The target, a DUF7848 domain-containing protein from Streptomyces, posed a problem of mixed chemistry. Its exposed strand edges offered backbone hydrogen bonds, but a partner pairing with them also had to accommodate hydrophobic, acidic and basic side chains lying close together.

Target sequence: MFRLREYTIEPDLEPDAEPIAFTGQCAVCGRLGPTGEGGGHLTGWMLAHLRAHPDHLTYREIITRPYRAVPGRWL

Starting design, an 87-residue minibinder: GPPRPFRIWLPEDSGALVLQLTLTRDPRRGYRATFRASNGASVTAALTPDLKLEIIDDPDDSPDLRAIVLHFARDWLRQVYGIEVVN

Predicted structure:
């Protein structure tokens, strides 16, 4: 039995994989909005935050993608 | 198309690792990519103004994670933002 094994790193496309997730962040105060699938909720949160804080004009987009390590041949 | 797989050698009893790539787009600071493994290891690369990816945080000094983040962040920047990394 070998101590090392080859693994292939790839995007996780299994049916039960975590989805690609999108989160907005105010670049002025650091507040994070809700995390969700797709990007549609980002605009709503950013507009609501801007309404509450009219001088917070800069926002970040944070996107997270799952990957997996698939075991393969032995060394 | 999908990014090309990346192959590495790990101890045989590593089991399934949950892995995650996070890309942050900041209008002033630019793009940063963090690749994080479920064992707590992480590496962060930043896109420079001249379109090179450079490692900016690698607390475990992991050559494999450095190679992985550079490989997948290059592909993601091209796919999502149309950015061609030059290194």
């Amino acid at each position: 039995m070998f101590r090392l094994r080859e693994y292939t790193i790839e995007p996780d496309l299994e049916p039960d994989a975590e989805p690609i997730a999108f989160t907005g962040q105010c670049a002025v105060c650091g507040r994070l909005g809700p995390t969700g699938e797709g990007g549609g909720h980002l605009t709503g949160w950013m507009l609501a935050h801007l309404r509450a804080h009219p001088d917070h004009l800069t926002y970040r987009e944070i996107i997270t993608r799952p990957y997996r390590a698939v075991p393969g041949r032995w060394l | 198309g999908p990014p090309r797989p990346f192959r590495i050698w790990l101890p045989e009893d590593s089991g399934a690792l949950v892995l995650q790539l996070t890309l942050t787009r900041d209008p002033r600071r630019g793009y940063r990519a963090t690749f994080r493994a479920s064992n707590g290891a992480s590496v962060t690369a930043a896109l420079t103004p001249d379109l090179k990816l450079e490692i900016i945080d690698d607390p475990d000094d992991s050559p494999d994670l450095r190679a992985i983040v550079l490989h997948f962040a290059r592909d993601w920047l091209r796919q999502v933002y149309g950015i061609e990394v030059v290194n």

All structures and binding changes described here were computational predictions rather than observations. Initially, binder strand 1 paired with the target segment from Arg5 to Ile9, strand 2 paired with target Glu61 to Tyr67, and helix 1 added side-chain contacts. Each design was made from, and compared with, the best design so far. Residues belong to the binder unless assigned to the target.

## Design 1

Leu23→Trp in strand 2 was combined with Ile68→Trp in helix 1. Leu23 had paired with the backbone of target Ile63, while Ile68 had only grazed target Ile9. The predicted effect was to weaken binding greatly, and the starting design was retained. No reliable complex emerged, possibly because there was too little room for one or both indole rings.

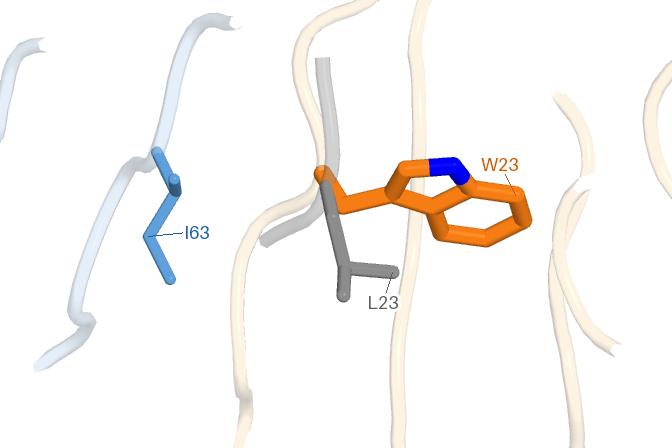
Leu23→Trp beside target Ile63, with the old side chain gray, the new one orange and the target blue. Throughout, dashed lines are the polar contacts of just the one model drawn; only those that persist from model to model count as bonds in the text.

## Design 2

Leu17→Gln altered a loop residue that brushed target Arg68 and Ala69, and Phe72→Tyr a helix residue resting on target Ile9 and Tyr67. The variant was predicted to bind less strongly and was dropped. Gln17 and Tyr72 hydrogen-bonded to the backbones of target Ala69 and Ile9, respectively, but Leu19 lost contact with target Ile9. The new bonds may not have repaid the cost of burying polar groups.

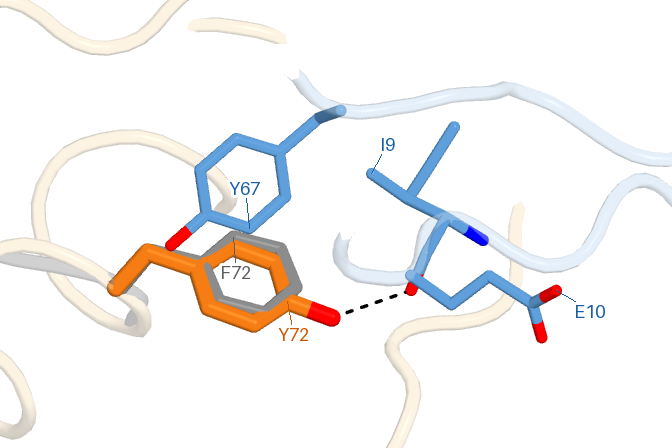
Phe72→Tyr with target Ile9, Glu10 and Tyr67.

## Design 3

Leu19→His accompanied Pro27→Gly. Leu19, in strand 2, had nestled among target Ile9, Tyr67, Arg68 and Ala69, and loop residue Pro27 against target Thr58 and Tyr59. The variant behaved in the model as a compromised binder and was set aside. His19 kept only target Tyr67, while Gly27 formed a backbone hydrogen bond with target Tyr59. Reduced packing at either position could have been responsible.

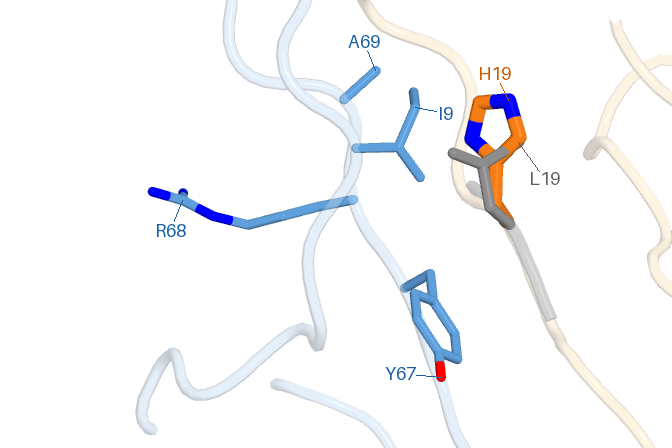
Leu19→His with target Ile9, Tyr67, Arg68 and Ala69.

## Design 4

Pro5→Met and Arg7→Asn replaced a loop residue touching target Thr8 and a strand 1 residue touching target Glu6. The pair was classed by prediction as strongly affinity-lowering and was discarded. The binder could not be placed with confidence. Losing proline's rigidity, or introducing asparagine, a poor strand former, may have unsettled strand 1.

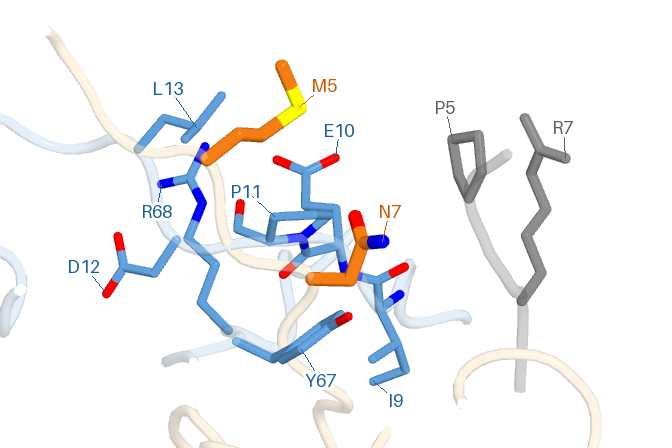
Pro5→Met and Arg7→Asn overlaid on the earlier design's pose, near target Ile9 to Leu13, Tyr67 and Arg68.

## Design 5

Trp76→Asn removed a ring on helix 1 that lay across target Ile63, Thr64 and Arg65. Carrying this change, the binder was expected to attach far less firmly, so tryptophan stayed. No dependable bound arrangement was found. A small polar amide was probably ill suited to covering target Ile63.

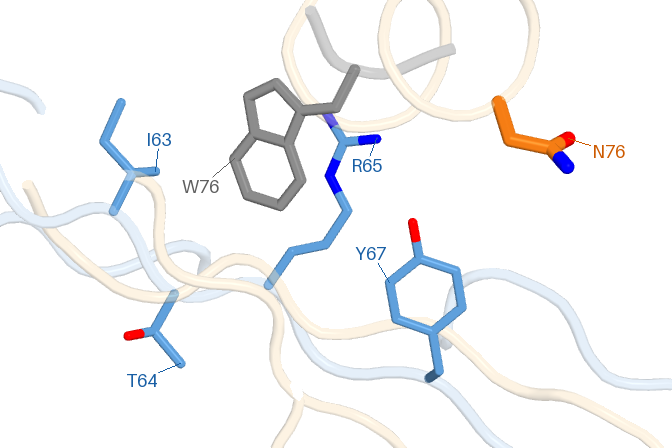
Trp76→Asn overlaid on the earlier design's pose, with target Ile63, Thr64, Arg65 and Tyr67.

## Design 6

Arg29→His, in strand 3, replaced a positive side chain close to the likewise positive target Arg60. Its computed effect was to weaken binding, and it was not kept. His29 made no persistent target contact, Arg28 reached target Thr58, and Pro27 lost target Tyr59. Relieving an apparent repulsion thus brought no benefit, for reasons the contacts left unclear.

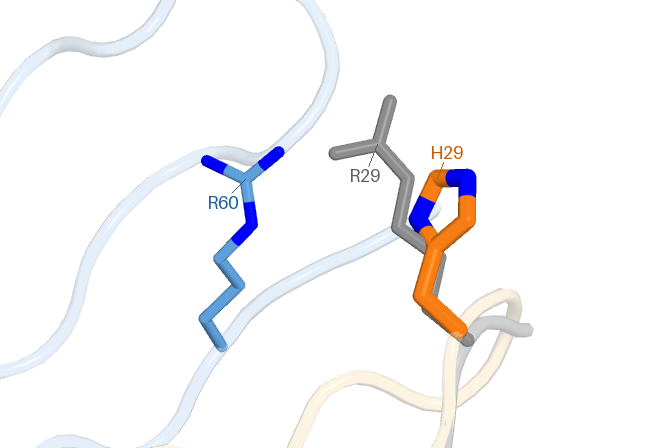
Arg29→His with target Arg60.

## Design 7

Phe6→Lys changed a strand 1 residue whose backbone paired with target Ile9. The variant was predicted to bind about as strongly and was not adopted. Lys6 kept the same hydrogen bond, suggesting that this position contributed mainly through its backbone.

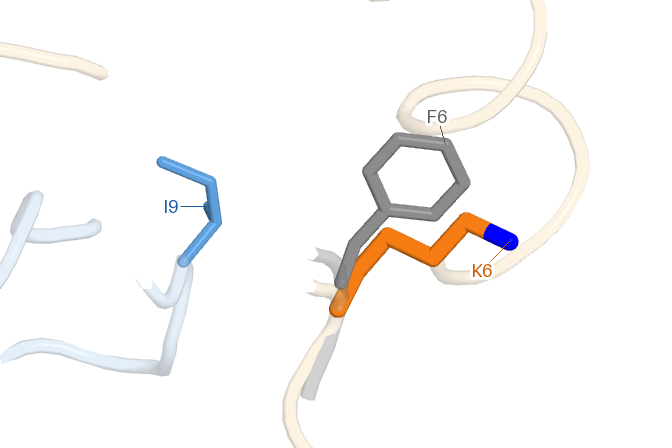
Phe6→Lys with target Ile9.

## Design 8

Ile8→Val shortened a strand 1 residue that paired with target Tyr7 and leaned on target Ile9. The variant was modelled as an improved binder and became the best design so far. Val8 preserved both contacts, while Glu12 and Ser14 gained hydrogen bonds to target Tyr7, against which Ser14 also settled. The smaller, still β-branched side chain may have let the following loop sit closer.

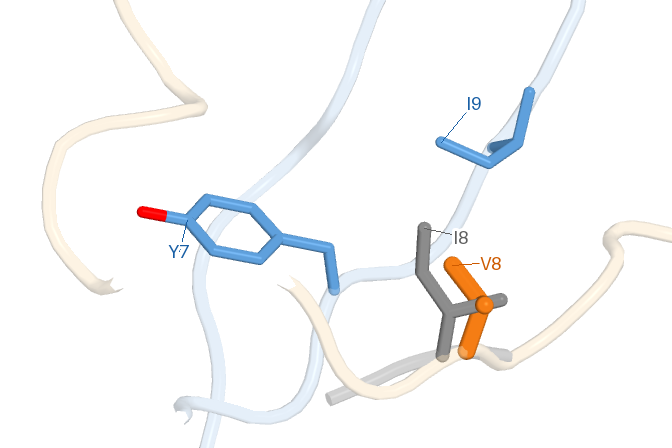
Ile8→Val with target Tyr7 and Ile9.

## Design 9

Arg25→Glu reversed the charge of a strand 2 residue paired with the backbone of target Glu61. The prediction marked it as severely affinity-lowering, and arginine was retained. The model gave no trustworthy complex, plausibly because two carboxylates would have faced each other across the paired strands.

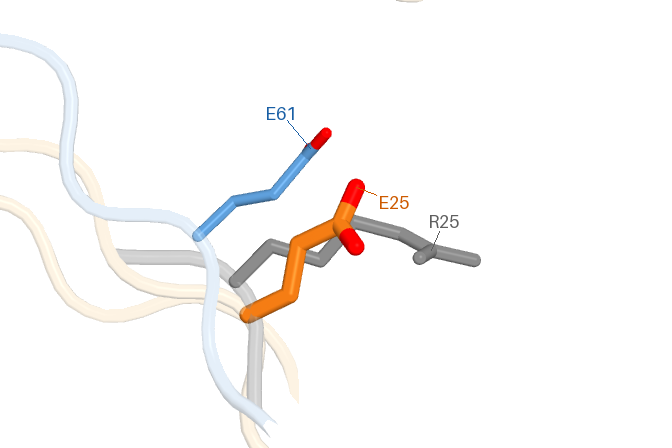
Arg25→Glu overlaid on the earlier design's pose, with target Glu61.

## Design 10

Trp9→Glu replaced a strand 1 ring that contacted target Leu4, Arg5, Glu6, Trp74 and Leu75. With this change, the binder was expected to attach less firmly, and it was not pursued. Glu9 touched only target Leu75. A new salt bridge from Arg7 to target Glu6 apparently could not replace the broad aromatic packing.

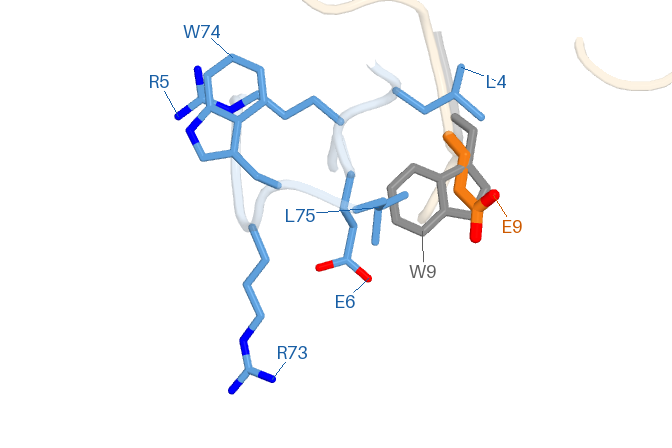
Trp9→Glu with target Leu4 to Glu6 and Arg73 to Leu75.

## Design 11

Leu23→Phe enlarged the strand 2 residue paired with target Ile63. The modelled effect was weaker binding, so leucine remained. Phe23 kept the backbone hydrogen bond, and the contacts did not explain the loss. A poor fit for aromatic bulk would agree with design 1.

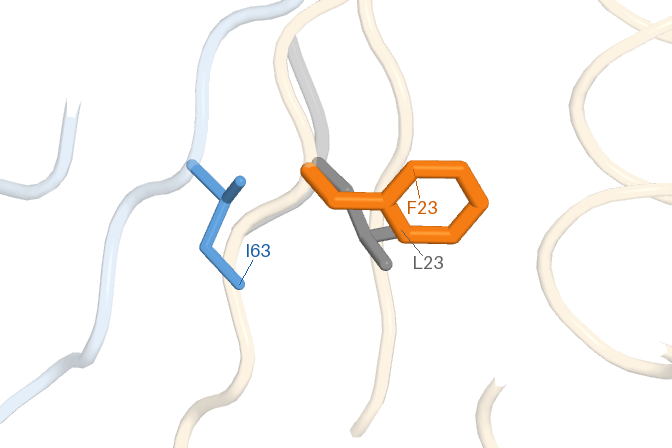
Leu23→Phe with target Ile63.

## Design 12

Leu19→Glu placed an acid in strand 2 where leucine had touched target Ile9, Tyr67, Arg68 and Ala69. The variant was predicted to bind much less strongly and was dropped. Its position on the target could not be resolved. Together with design 3, this suggested that the site favored a nonpolar side chain, despite the nearby target arginine.

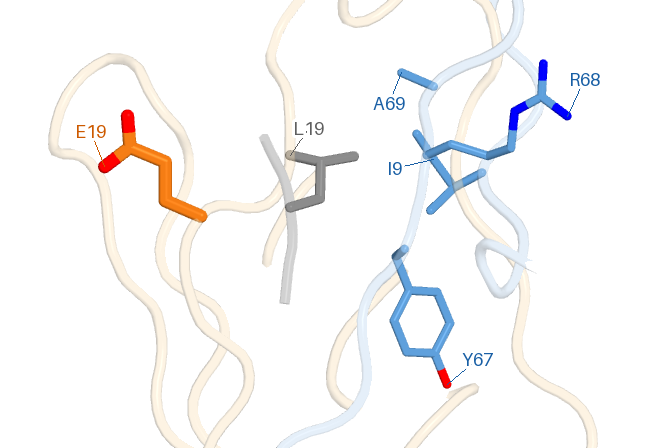
Leu19→Glu overlaid on the earlier design's pose, with target Ile9, Tyr67, Arg68 and Ala69.

## Design 13

Gln20→Asp changed a strand 2 residue lying against target Thr64. The variant behaved computationally as a badly compromised binder and was discarded. No convincing binding mode remained. Aspartate favors strands poorly, and its charge may also have been repelled by target Glu18.

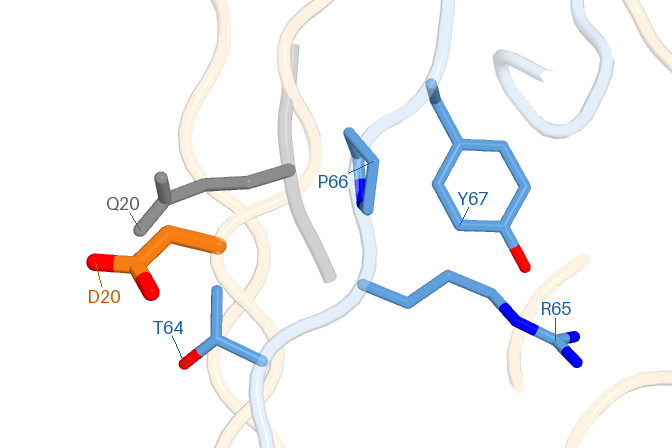
Gln20→Asp overlaid on the earlier design's pose, with target Thr64 to Tyr67.

## Design 14

Leu21→Tyr altered a strand 2 residue that paired with target Arg65 and rested on target Tyr67. It was computed to be sharply affinity-lowering and was not kept. The complex was no longer reliably defined, perhaps because the larger, hydroxyl-bearing ring could not fit the space leucine had occupied.

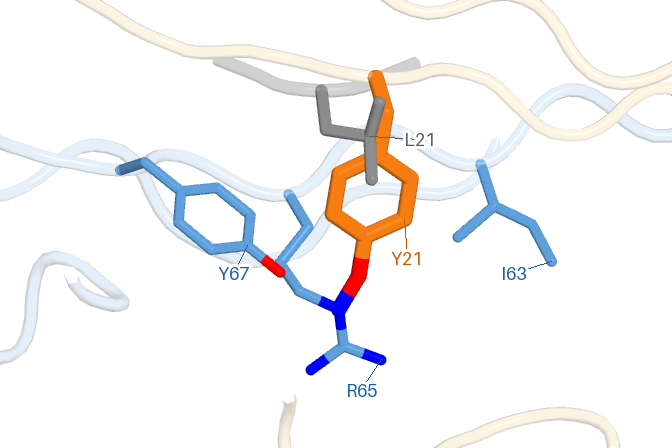
Leu21→Tyr with target Ile63, Arg65 and Tyr67.

## Design 15

Gln20→Arg and Thr24→Ile changed strand 2 residues touching target Thr64 and Arg60, respectively. Carrying both, the binder was expected to attach more firmly, and it became the best design so far. Both contacts persisted, while Arg20 added a salt bridge with target Glu18 and Ile24 reached target Ile62. Charge pairing and hydrophobic packing were both plausible contributors, but neither change was tested alone.

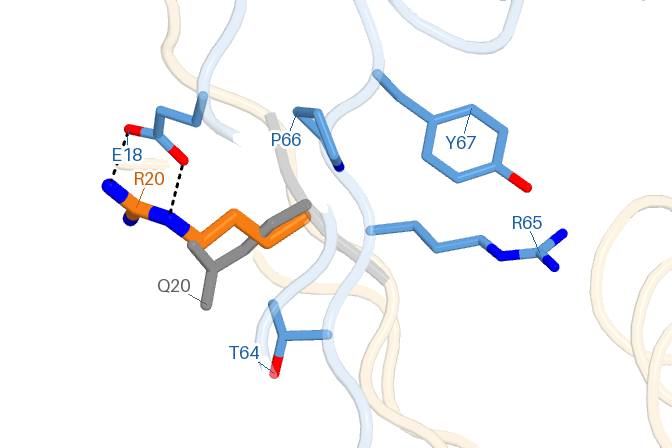
Gln20→Arg with target Glu18 and Thr64 to Tyr67.

## Design 16

Gln79→Glu added a charge to a helix residue in marginal contact with target Arg65. The predicted effect was to leave binding about as it was, and glutamine stayed. Glu79 formed a salt bridge with that arginine, but the attraction may have been offset by the cost of partly dehydrating both charges.

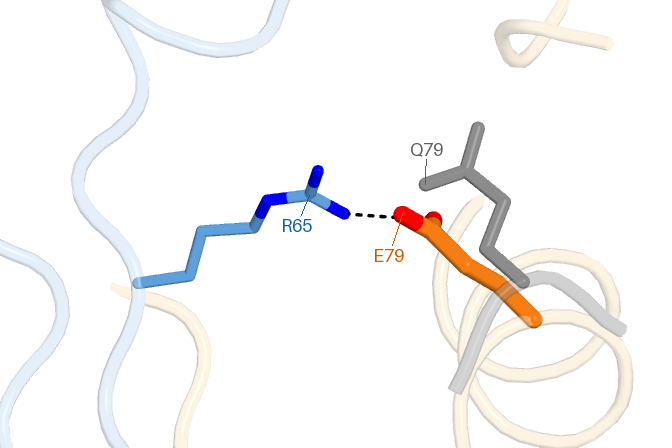
Gln79→Glu with target Arg65.

## Design 17

Trp76→Leu reduced the helix side chain spanning target Ile63, Thr64 and Arg65. The variant was predicted to bind more strongly and became the best design so far. Leu76 touched only target Ile63, and Thr22 lost its hydrogen bond to target Thr64, but Asp75 gained a salt bridge with target Arg65 and Val80 met target Phe22. Unlike asparagine, leucine presumably preserved hydrophobic cover, while its smaller size let neighboring helix residues approach.

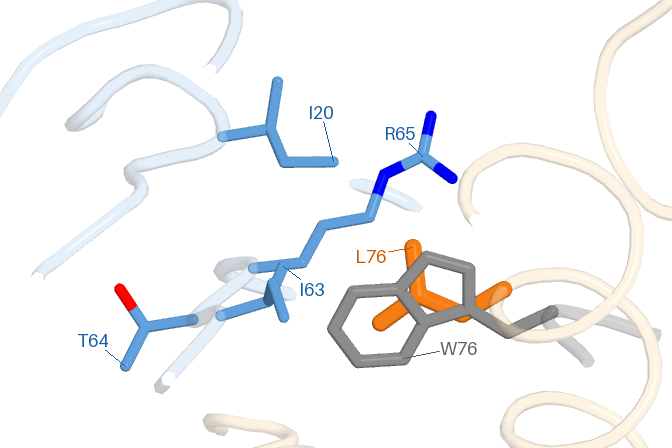
Trp76→Leu with target Ile20, Ile63, Thr64 and Arg65.

## Design 18

Ser14→Gly was combined with Leu21→Ala. Loop residue Ser14 had touched and hydrogen-bonded to target Tyr7, while Leu21 had engaged target Arg65 and Tyr67. The variant was modelled as a greatly compromised binder and was set aside. Gly14 lost steady contact with the target, Ala21 kept both partners, and Trp9 lost target Arg5 and Trp74. A looser loop, a cavity left by alanine, or both could have been the cause.

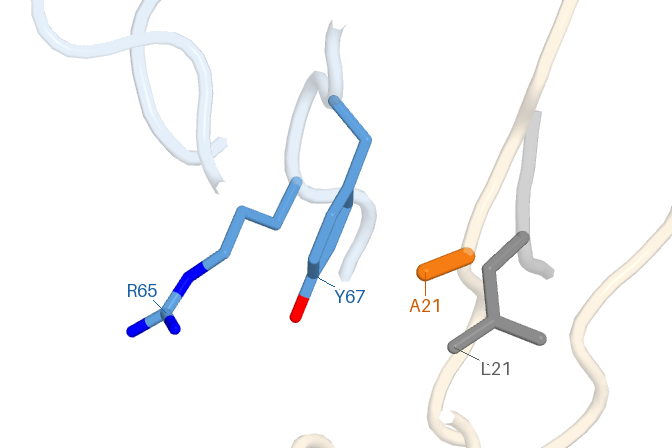
Leu21→Ala with target Arg65 and Tyr67.

## Design 19

Asp75→Lys reversed the charge of the helix residue salt-bridged to target Arg65. With lysine there, the binder was expected to hold the target less firmly, and aspartate was retained. Lys75 found no lasting target partner, consistent with an attraction having given way to repulsion.

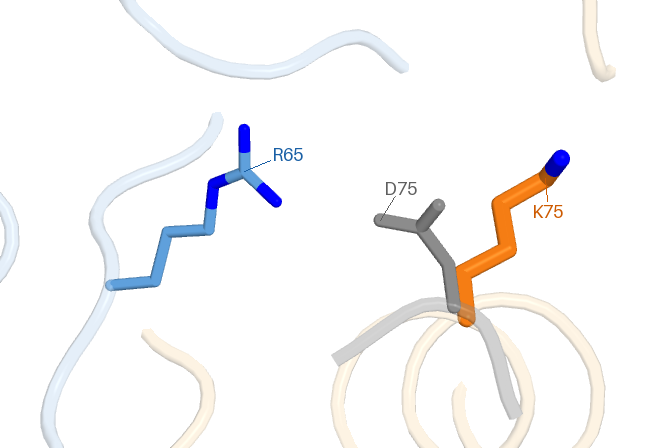
Asp75→Lys with target Arg65.

## The resulting design

Design 17 was the best overall, carrying Ile8→Val, Gln20→Arg, Thr24→Ile and Trp76→Leu. It was predicted to bind far better than the starting design, with a confidently modelled interface.

Final sequence: GPPRPFRVWLPEDSGALVLRLTLIRDPRRGYRATFRASNGASVTAALTPDLKLEIIDDPDDSPDLRAIVLHFARDLLRQVYGIEVVN

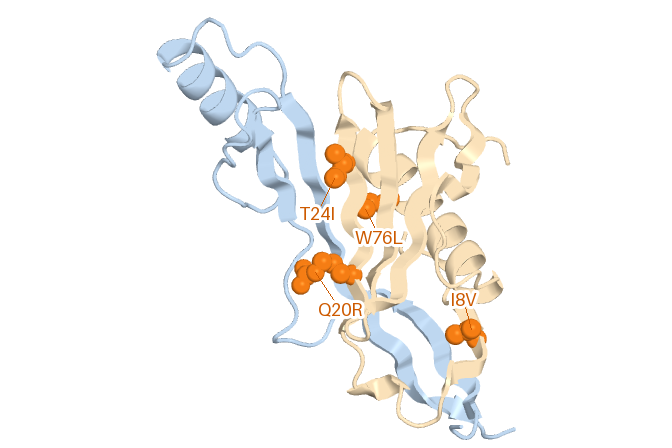
The whole final complex, with the target pale blue, the binder pale orange and side chains differing from the start as orange spheres.

The predictions favored a binder that paired strands 1 and 2 with the target's backbone and supported them with closely sized hydrophobic side chains. These were valine at 8 against target Ile9, leucines at 19 and 21 against target Tyr67, and leucines at 23 and 76 beside target Ile63. A broad aromatic ring suited position 9, near target Trp74 and Leu75, whereas position 6 tolerated lysine.

Around this core, the predictions favored complementary charges: Arg25 opposite target Glu61, Asp75 opposite target Arg65, and Arg20 opposite target Glu18, the last in combination with hydrophobic Ile24. They disfavored acids at 9, 19, 20 and 25, lysine at 75, aromatic rings at 21 and 23, a small polar residue at 76, and trimming 14 and 21 together. An extra hydrogen bond or salt bridge did not by itself ensure stronger predicted binding.